# Mutating a minibinder against a bacterial histidine kinase domain

The target is a bacterial signal transduction histidine kinase dimerisation/phosphoacceptor domain-containing protein.

Target sequence: MDINIVRHCLHELNNYITGILGYSQLLAKKEMPEDIKTMVEKINLAANKAADAAKKILAEIHNNNERG

Starting binder sequence: MSEEEEEEAEELIAILKRTRSSLKGIIKIFKERVKGADEAEGEDEDIAELLFSLISLLDNIINVLEILAKLIKKKAKKKA

Backbone model:
């Protein structure tokens, strides 16, 4: 397992999640159809879930690397 | 443990892919509505650009998660 690739992926993921949250905040300030508002909210939820999943994956990879 | 994280990552990838597809569909419909009101406002074009930016970021996240899922799958097989 190449830990450097994993660290890079998680760093990029964090950057992308930050971007999603930022664009979602900009969109929230605009008047737009309810359909689109709902989708933006789903994207926010998915981004937060992705961050949570990435944290769990990193923790497991670190733990497994130390053992094995 | 690693198997649980692999399953969670793949489930999330599936959710994100469905979300991306829904967003593309909504953007297409939104653009069709805006196209009929070209003279309307530049704000609608700004909204479309922001939505496309979200699609691009979702694509990037999906790619990263697919890489991570493959790495976890490799590690599980190697350990077994």
């Amino acid at each position: 397992m190449d830990i450097n690739i994993v660290r890079h992926c998680l760093h990029e993921l964090n950057n992308y999640i930050t971007g999603i949250l930022g664009y979602s905040q900009l969109l929230a300030k605009k008047e737009m159809p309810e359909d689109i508002k709902t989708m933006v909210e789903k994207i926010n939820l998915a981004a937060n879930k992705a961050a949570d999943a990435a944290k769990k994956i990193l923790a497991e990879i670190h733990n497994n690397n130390e053992r094995g | 443990m690693s198997e649980e994280e692999e399953e969670e990552a793949e489930e999330l990838i599936a959710i994100l892919k469905r979300t991306r597809s829904s967003l593309k569909g909504i953007i297409k419909i939104f653009k069709e509505r805006v196209k009929g009101a070209d003279e309307a406002e530049g704000e609608d074009e700004d909204i479309a650009e922001l939505l496309f930016s979200l699609i691009s970021l979702l694509d990037n996240i999906i790619n990263v998660l697919e890489i991570l899922a493959k790495l976890i799958k490799k590690k599980a097989k190697k350990k077994a």

All structures and outcomes here come from computed predictions of the interface, not from measurements.

## I61A

What happens when binder I61, which rests against target L13, Y16 and I20, shrinks to alanine?

Predicted binding is about the same, and the starting design remains the current lead. Alanine reaches only target Y16, but binder L58 now meets target I20, which may compensate.

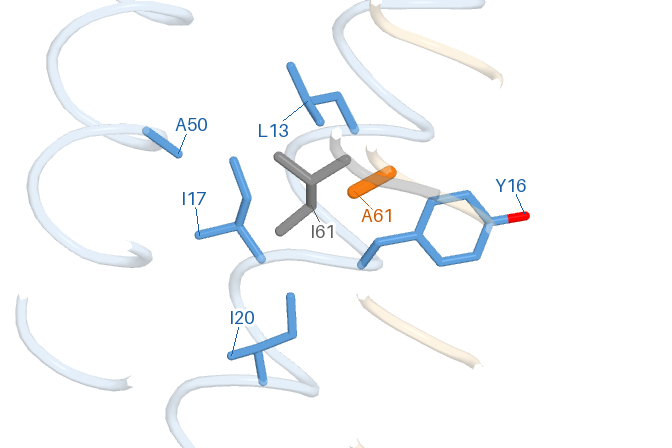
I61A, with the old side chain gray, the new one orange, and target residues including L13, Y16 and I20 blue. The close-ups each come from a single predicted structure, whose polar contacts are dashed; only those that persist from model to model count as bonds in the text.

## L50E

Binder L50 lies against target Y23, L26, L27 and K30. How does glutamate fare there?

It is predicted to destabilize the complex. No reliable pose emerges, but a charge probably suits this largely nonpolar patch poorly, even with a lysine nearby.

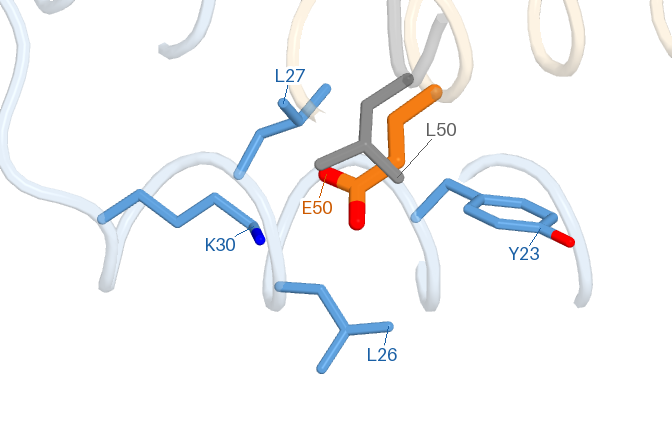
L50E beside target Y23, L26, L27 and K30.

## L54M

What does methionine do in place of binder L54, which contacts target I20, Y23, L27 and I43?

Predicted binding is essentially unchanged. Methionine keeps only target Y23 and I43, yet its flexible hydrophobic chain seems an adequate substitute.

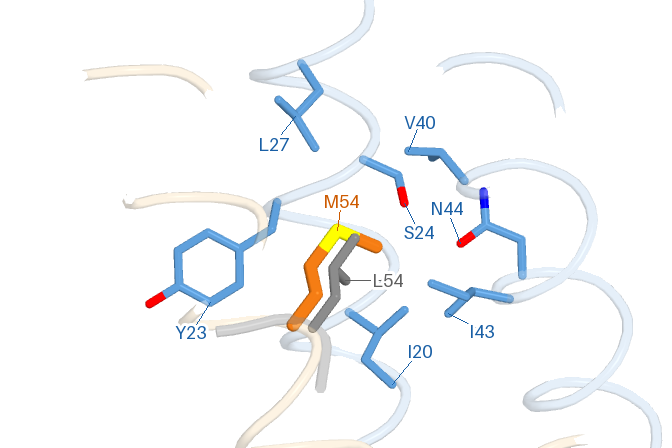
L54M among target I20, Y23, L27 and I43.

## S2T+I47V+I61Y+L68A

Binder S2 grazes target E60, and binder I47 meets target L27, K30 and M32. Binder I61 covers target L13, Y16 and I20, and binder L68 touches target V6 and C9. What if all four change?

Predicted binding is weaker, and the binder's placement is uncertain. Tyrosine may crowd its site or alanine leave a gap, but the effects cannot be separated.

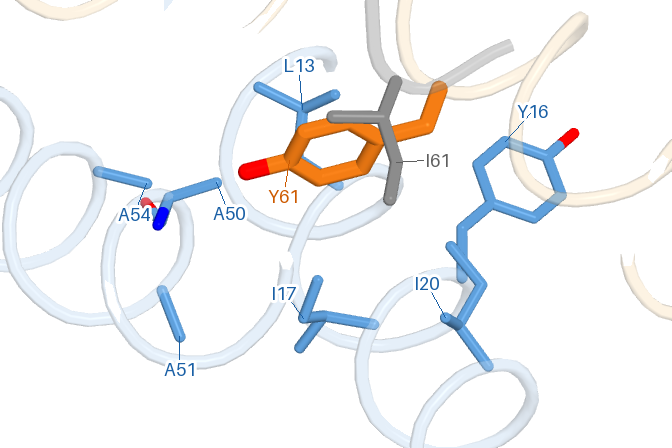
I61Y near target L13, Y16 and I20.

## S53L

Binder S53 sits against target Y23. What does leucine bring?

The mutation is predicted to destabilize the complex. Leucine often suits an aromatic neighbor, so space may be the problem, though no dependable structure shows this.

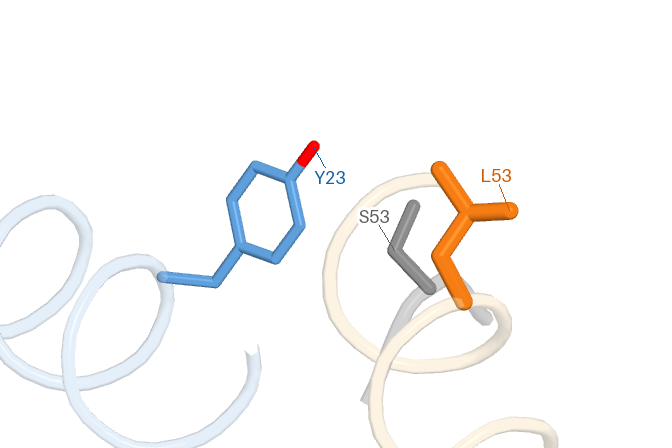
S53L beside target Y23.

## E43G+L58F+I61K+L71V

Binder E43 skims target K30 and E31, while binder L58 and L71 meet target I43 and M1, respectively. What if they change along with binder I61, which faces target L13, Y16 and I20?

Predicted binding weakens, with no clear pose. Lysine in a hydrophobic site is one plausible cause, and glycine loosening the helix is another.

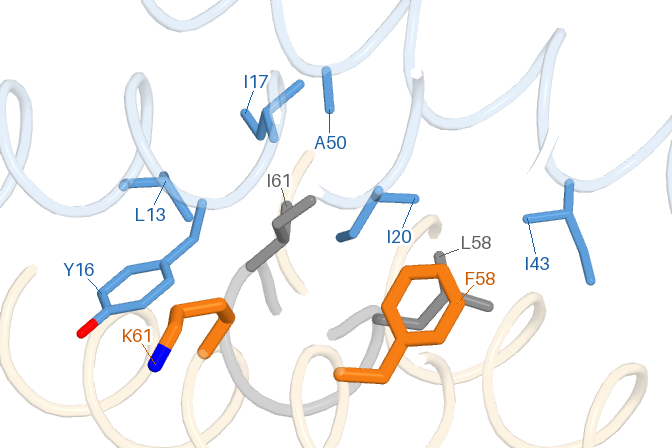
I61K and L58F near target L13, Y16, I20 and I43.

## D46T+L50A+L57I+L71Y

Binder D46 brushes target K30, and binder L71 touches target M1. Between them, binder L50 and L57 cover the target helix from Y16 to K30. How does mutating all four turn out?

The combination is predicted to destabilize the complex. Its contacts are uncertain, but alanine may give up packing, and branched isoleucine may fit poorly over target G19.

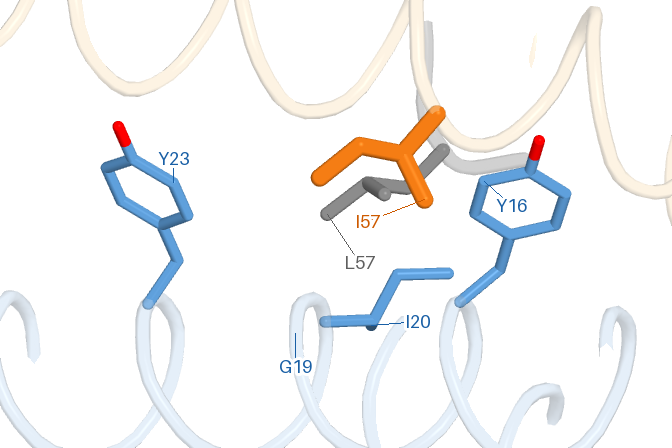
L57I over target Y16, G19, I20 and Y23.

## L54V+L57V+L65D+K75N

Binder L54 and L57 share target I20 and Y23, and binder L65 lightly touches target L13 and A50. Binder K75 hydrogen-bonds to the backbone of target I61. What follows from replacing them?

Predicted binding is weaker, without a trustworthy pose. The valines may fall short of the target, or aspartate may put a charge in nonpolar surroundings.

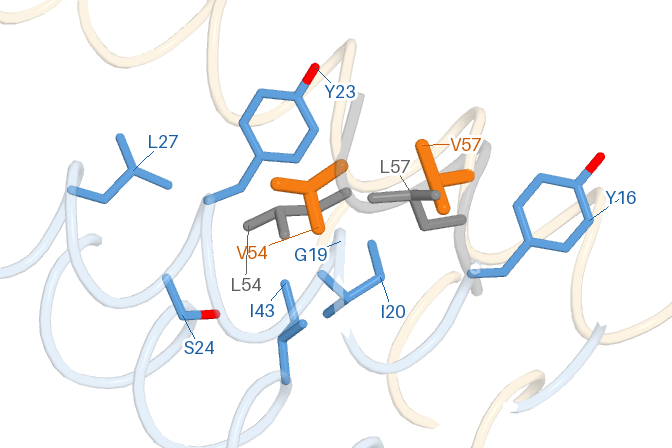
L54V and L57V near target Y16, I20, Y23 and L27.

## E8K

Binder E8 forms a salt bridge with target K56. What does reversing its charge do?

It is predicted to destabilize the complex. The new arrangement is uncertain, but an attraction presumably gives way to repulsion between lysines.

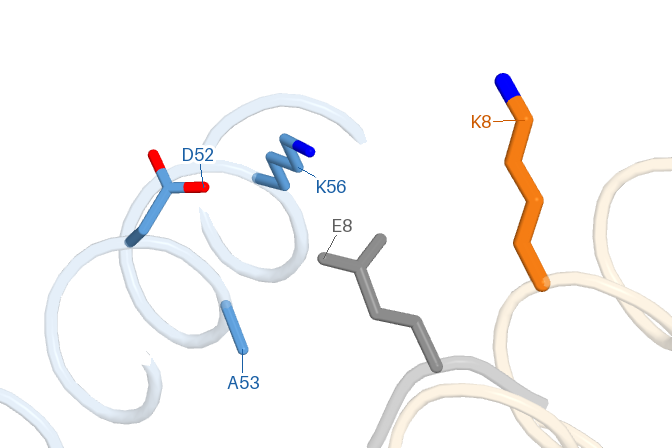
E8K, overlaid on the current lead's pose, near target D52, A53 and K56.

## L51T+L58G+N60A+L71I

Binder L51, L58, N60 and L71 contact target I36, I43, Y16 and M1, respectively. What comes of changing them together?

Predicted binding weakens, and the binder cannot be placed reliably. Lost hydrophobic surface and a mid-helix glycine could both contribute.

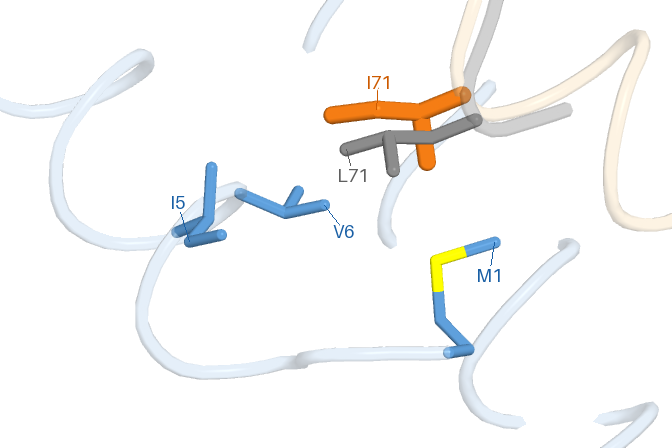
L71I near target M1, I5 and V6.

## T19I

On the binder's first helix, T19 leans on target I43. How does isoleucine compare?

Predicted binding is weaker. No credible pose explains why, but extra hydrophobicity alone does not appear to help here.

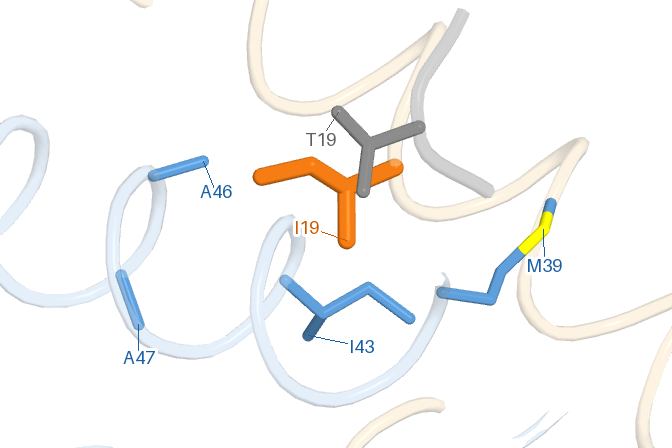
T19I near target M39, I43 and A46.

## F30M

Binder F30 touches target P33, in a loop, and target I36. What if methionine replaces the ring?

Predicted stability is about level. Methionine keeps target I36 and loses P33, while a salt bridge appears between binder D46 and target K30, possibly offsetting the loss.

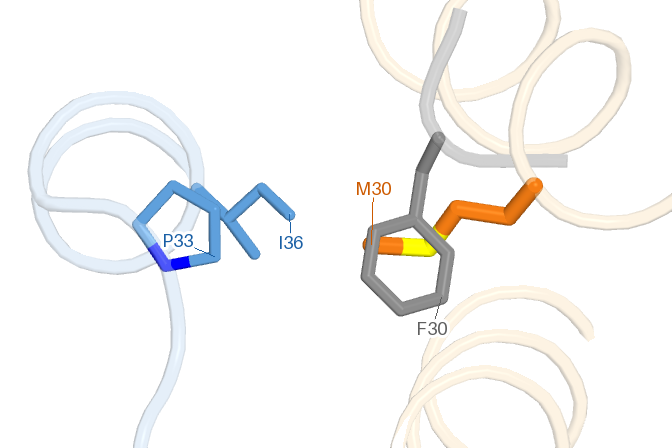
F30M beside target P33 and I36.

## E5M

Binder E5 lies against target K56 and the like-charged E60. What does uncharged methionine change?

Predicted binding hardly moves, so the starting design is still the current lead. Methionine contacts target I57 and E60, perhaps shedding a repulsion at the cost of attraction to target K56.

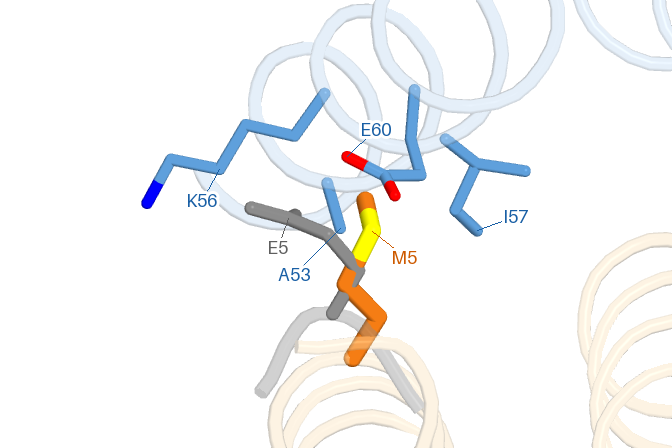
E5M near target K56, I57 and E60.

## M1S+T19H+I26L+V64Q

Binder M1, T19 and V64 touch target E60, I43 and C9, respectively, and binder I26 meets target D35, I36 and M39. What if all four change?

Predicted binding is much stronger, and this design becomes the current lead. Binder H19 spans target M39, K42 and I43, and binder Q64 reaches target C9, E12 and L13. Binder L26 keeps the same partners, while S1 only grazes target E60. The longer reach at positions 19 and 64 may explain the gain, but no mutation is tested alone.

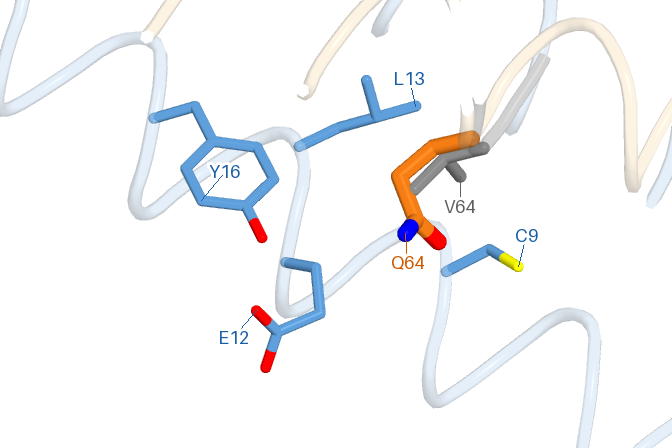
V64Q among target C9, E12, L13 and Y16.

## Q64I

Binder Q64 now contacts target C9, E12 and L13. What does isoleucine do there?

It is predicted to stabilize the complex, and is carried forward in the current lead. Isoleucine keeps target C9 and L13 and trades E12 for Y16. A nonpolar side chain probably suits these neighbors better than an amide, which is costly to strip of water.

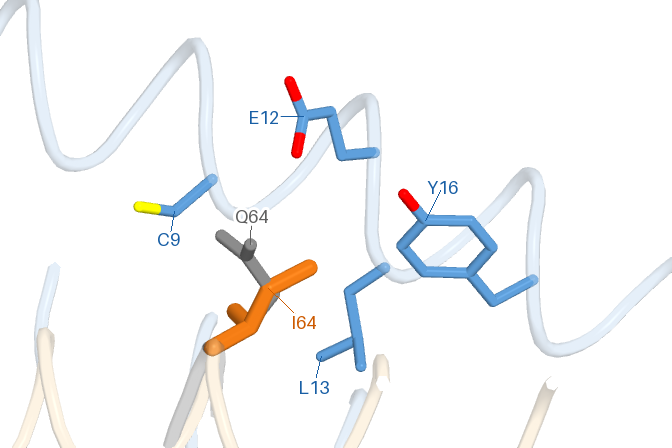
Q64I among target C9, E12, L13 and Y16.

## E5D+L23E+L71F+I72K

Binder E5 meets target K56, and binder L23 meets target M39 and I43. Binder L71 skims target I5 and V6, and binder I72 rests on target I57, E60 and I61. How do their replacements fare?

Predicted binding is far weaker, with no reliable pose. Charges at the hydrophobic positions 23 and 72 are likely causes, though neither is isolated.

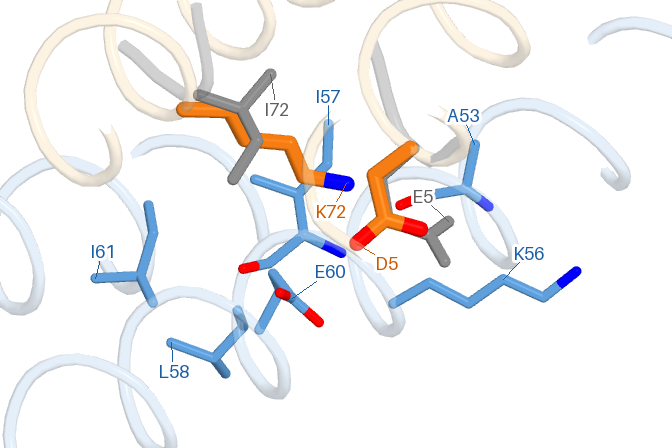
I72K and E5D, overlaid on the current lead's pose, near target K56, I57, E60 and I61.

## L50Y+L54H+L57F+L58F

Binder L50, L54 and L57 surround target Y23, and binder L58 touches target I43. What happens when all become aromatic?

The mutations are predicted to destabilize the complex greatly. The contacts are unresolved, but rigid rings may not fit where the leucines lie close against the target helices.

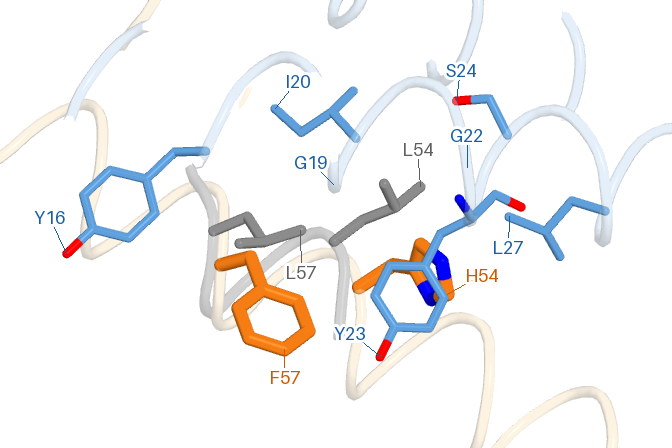
L54H and L57F, overlaid on the current lead's pose, near target Y16, G19, I20 and Y23.

## L54W+I61V+I67W+L68W

Binder L54 contacts target I20, Y23, L27 and V40, and binder I61 contacts target L13, Y16, I17 and I20. Binder I67 brushes target C9, and binder L68 meets target V6, C9, A54 and I57. What do three tryptophans and a valine do?

Predicted binding is much weaker, and no convincing pose emerges. Binder positions 54 and 68 each sit between target helices, where tryptophan may be too bulky.

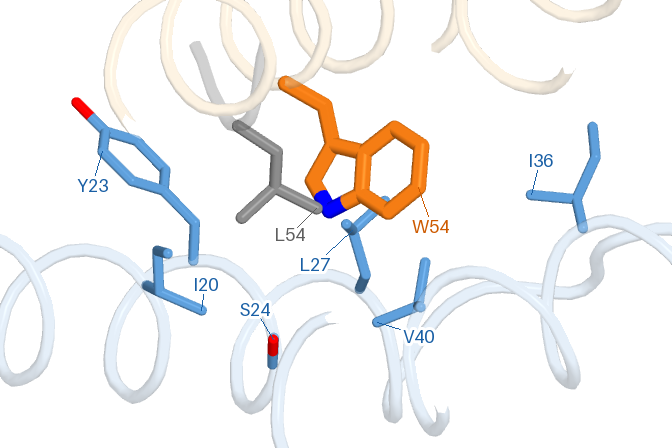
L54W, overlaid on the current lead's pose, near target I20, Y23, L27 and V40.

## M1S+T19H+I26L+V64I

Which design is best overall? The one carrying these mutations, with predicted binding far stronger than at the start.

Final binder sequence: SSEEEEEEAEELIAILKRHRSSLKGLIKIFKERVKGADEAEGEDEDIAELLFSLISLLDNIINILEILAKLIKKKAKKKA

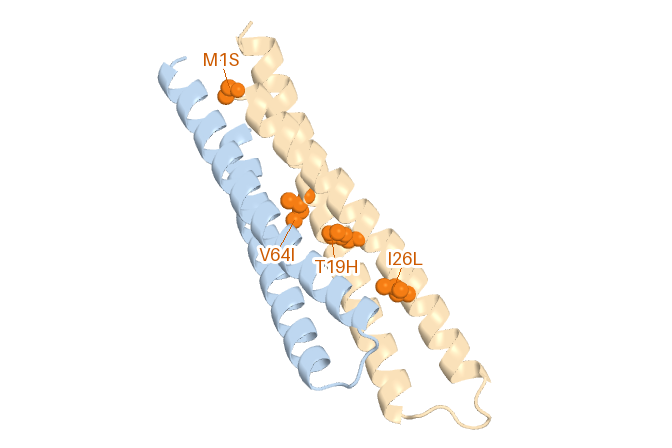
The final complex, with the target pale blue, the binder pale orange and the mutated side chains as orange spheres.

## What does this target want from a binder?

The predictions favor a stripe of medium-sized aliphatic side chains on the binder's second helix. L50, L54, L57, I61, I64 and L68 follow the target from V6 to L27, and binder I72 meets target I57 and I61. Isoleucine is preferred to glutamine at position 64, while position 54 tolerates methionine and position 61 alanine.

On the binder's first helix, they favor an acidic residue at position 8 opposite target K56, and retain hydrophobic residues at 23, 26 and 30 along target P33 to I43. Binder H19 belongs to the best design, though its own contribution is unknown.

The predictions disfavor E8K, T19I, L50E and S53L individually. Less certainly, the combined mutations argue against placing charges, glycine or several bulky rings in the hydrophobic face.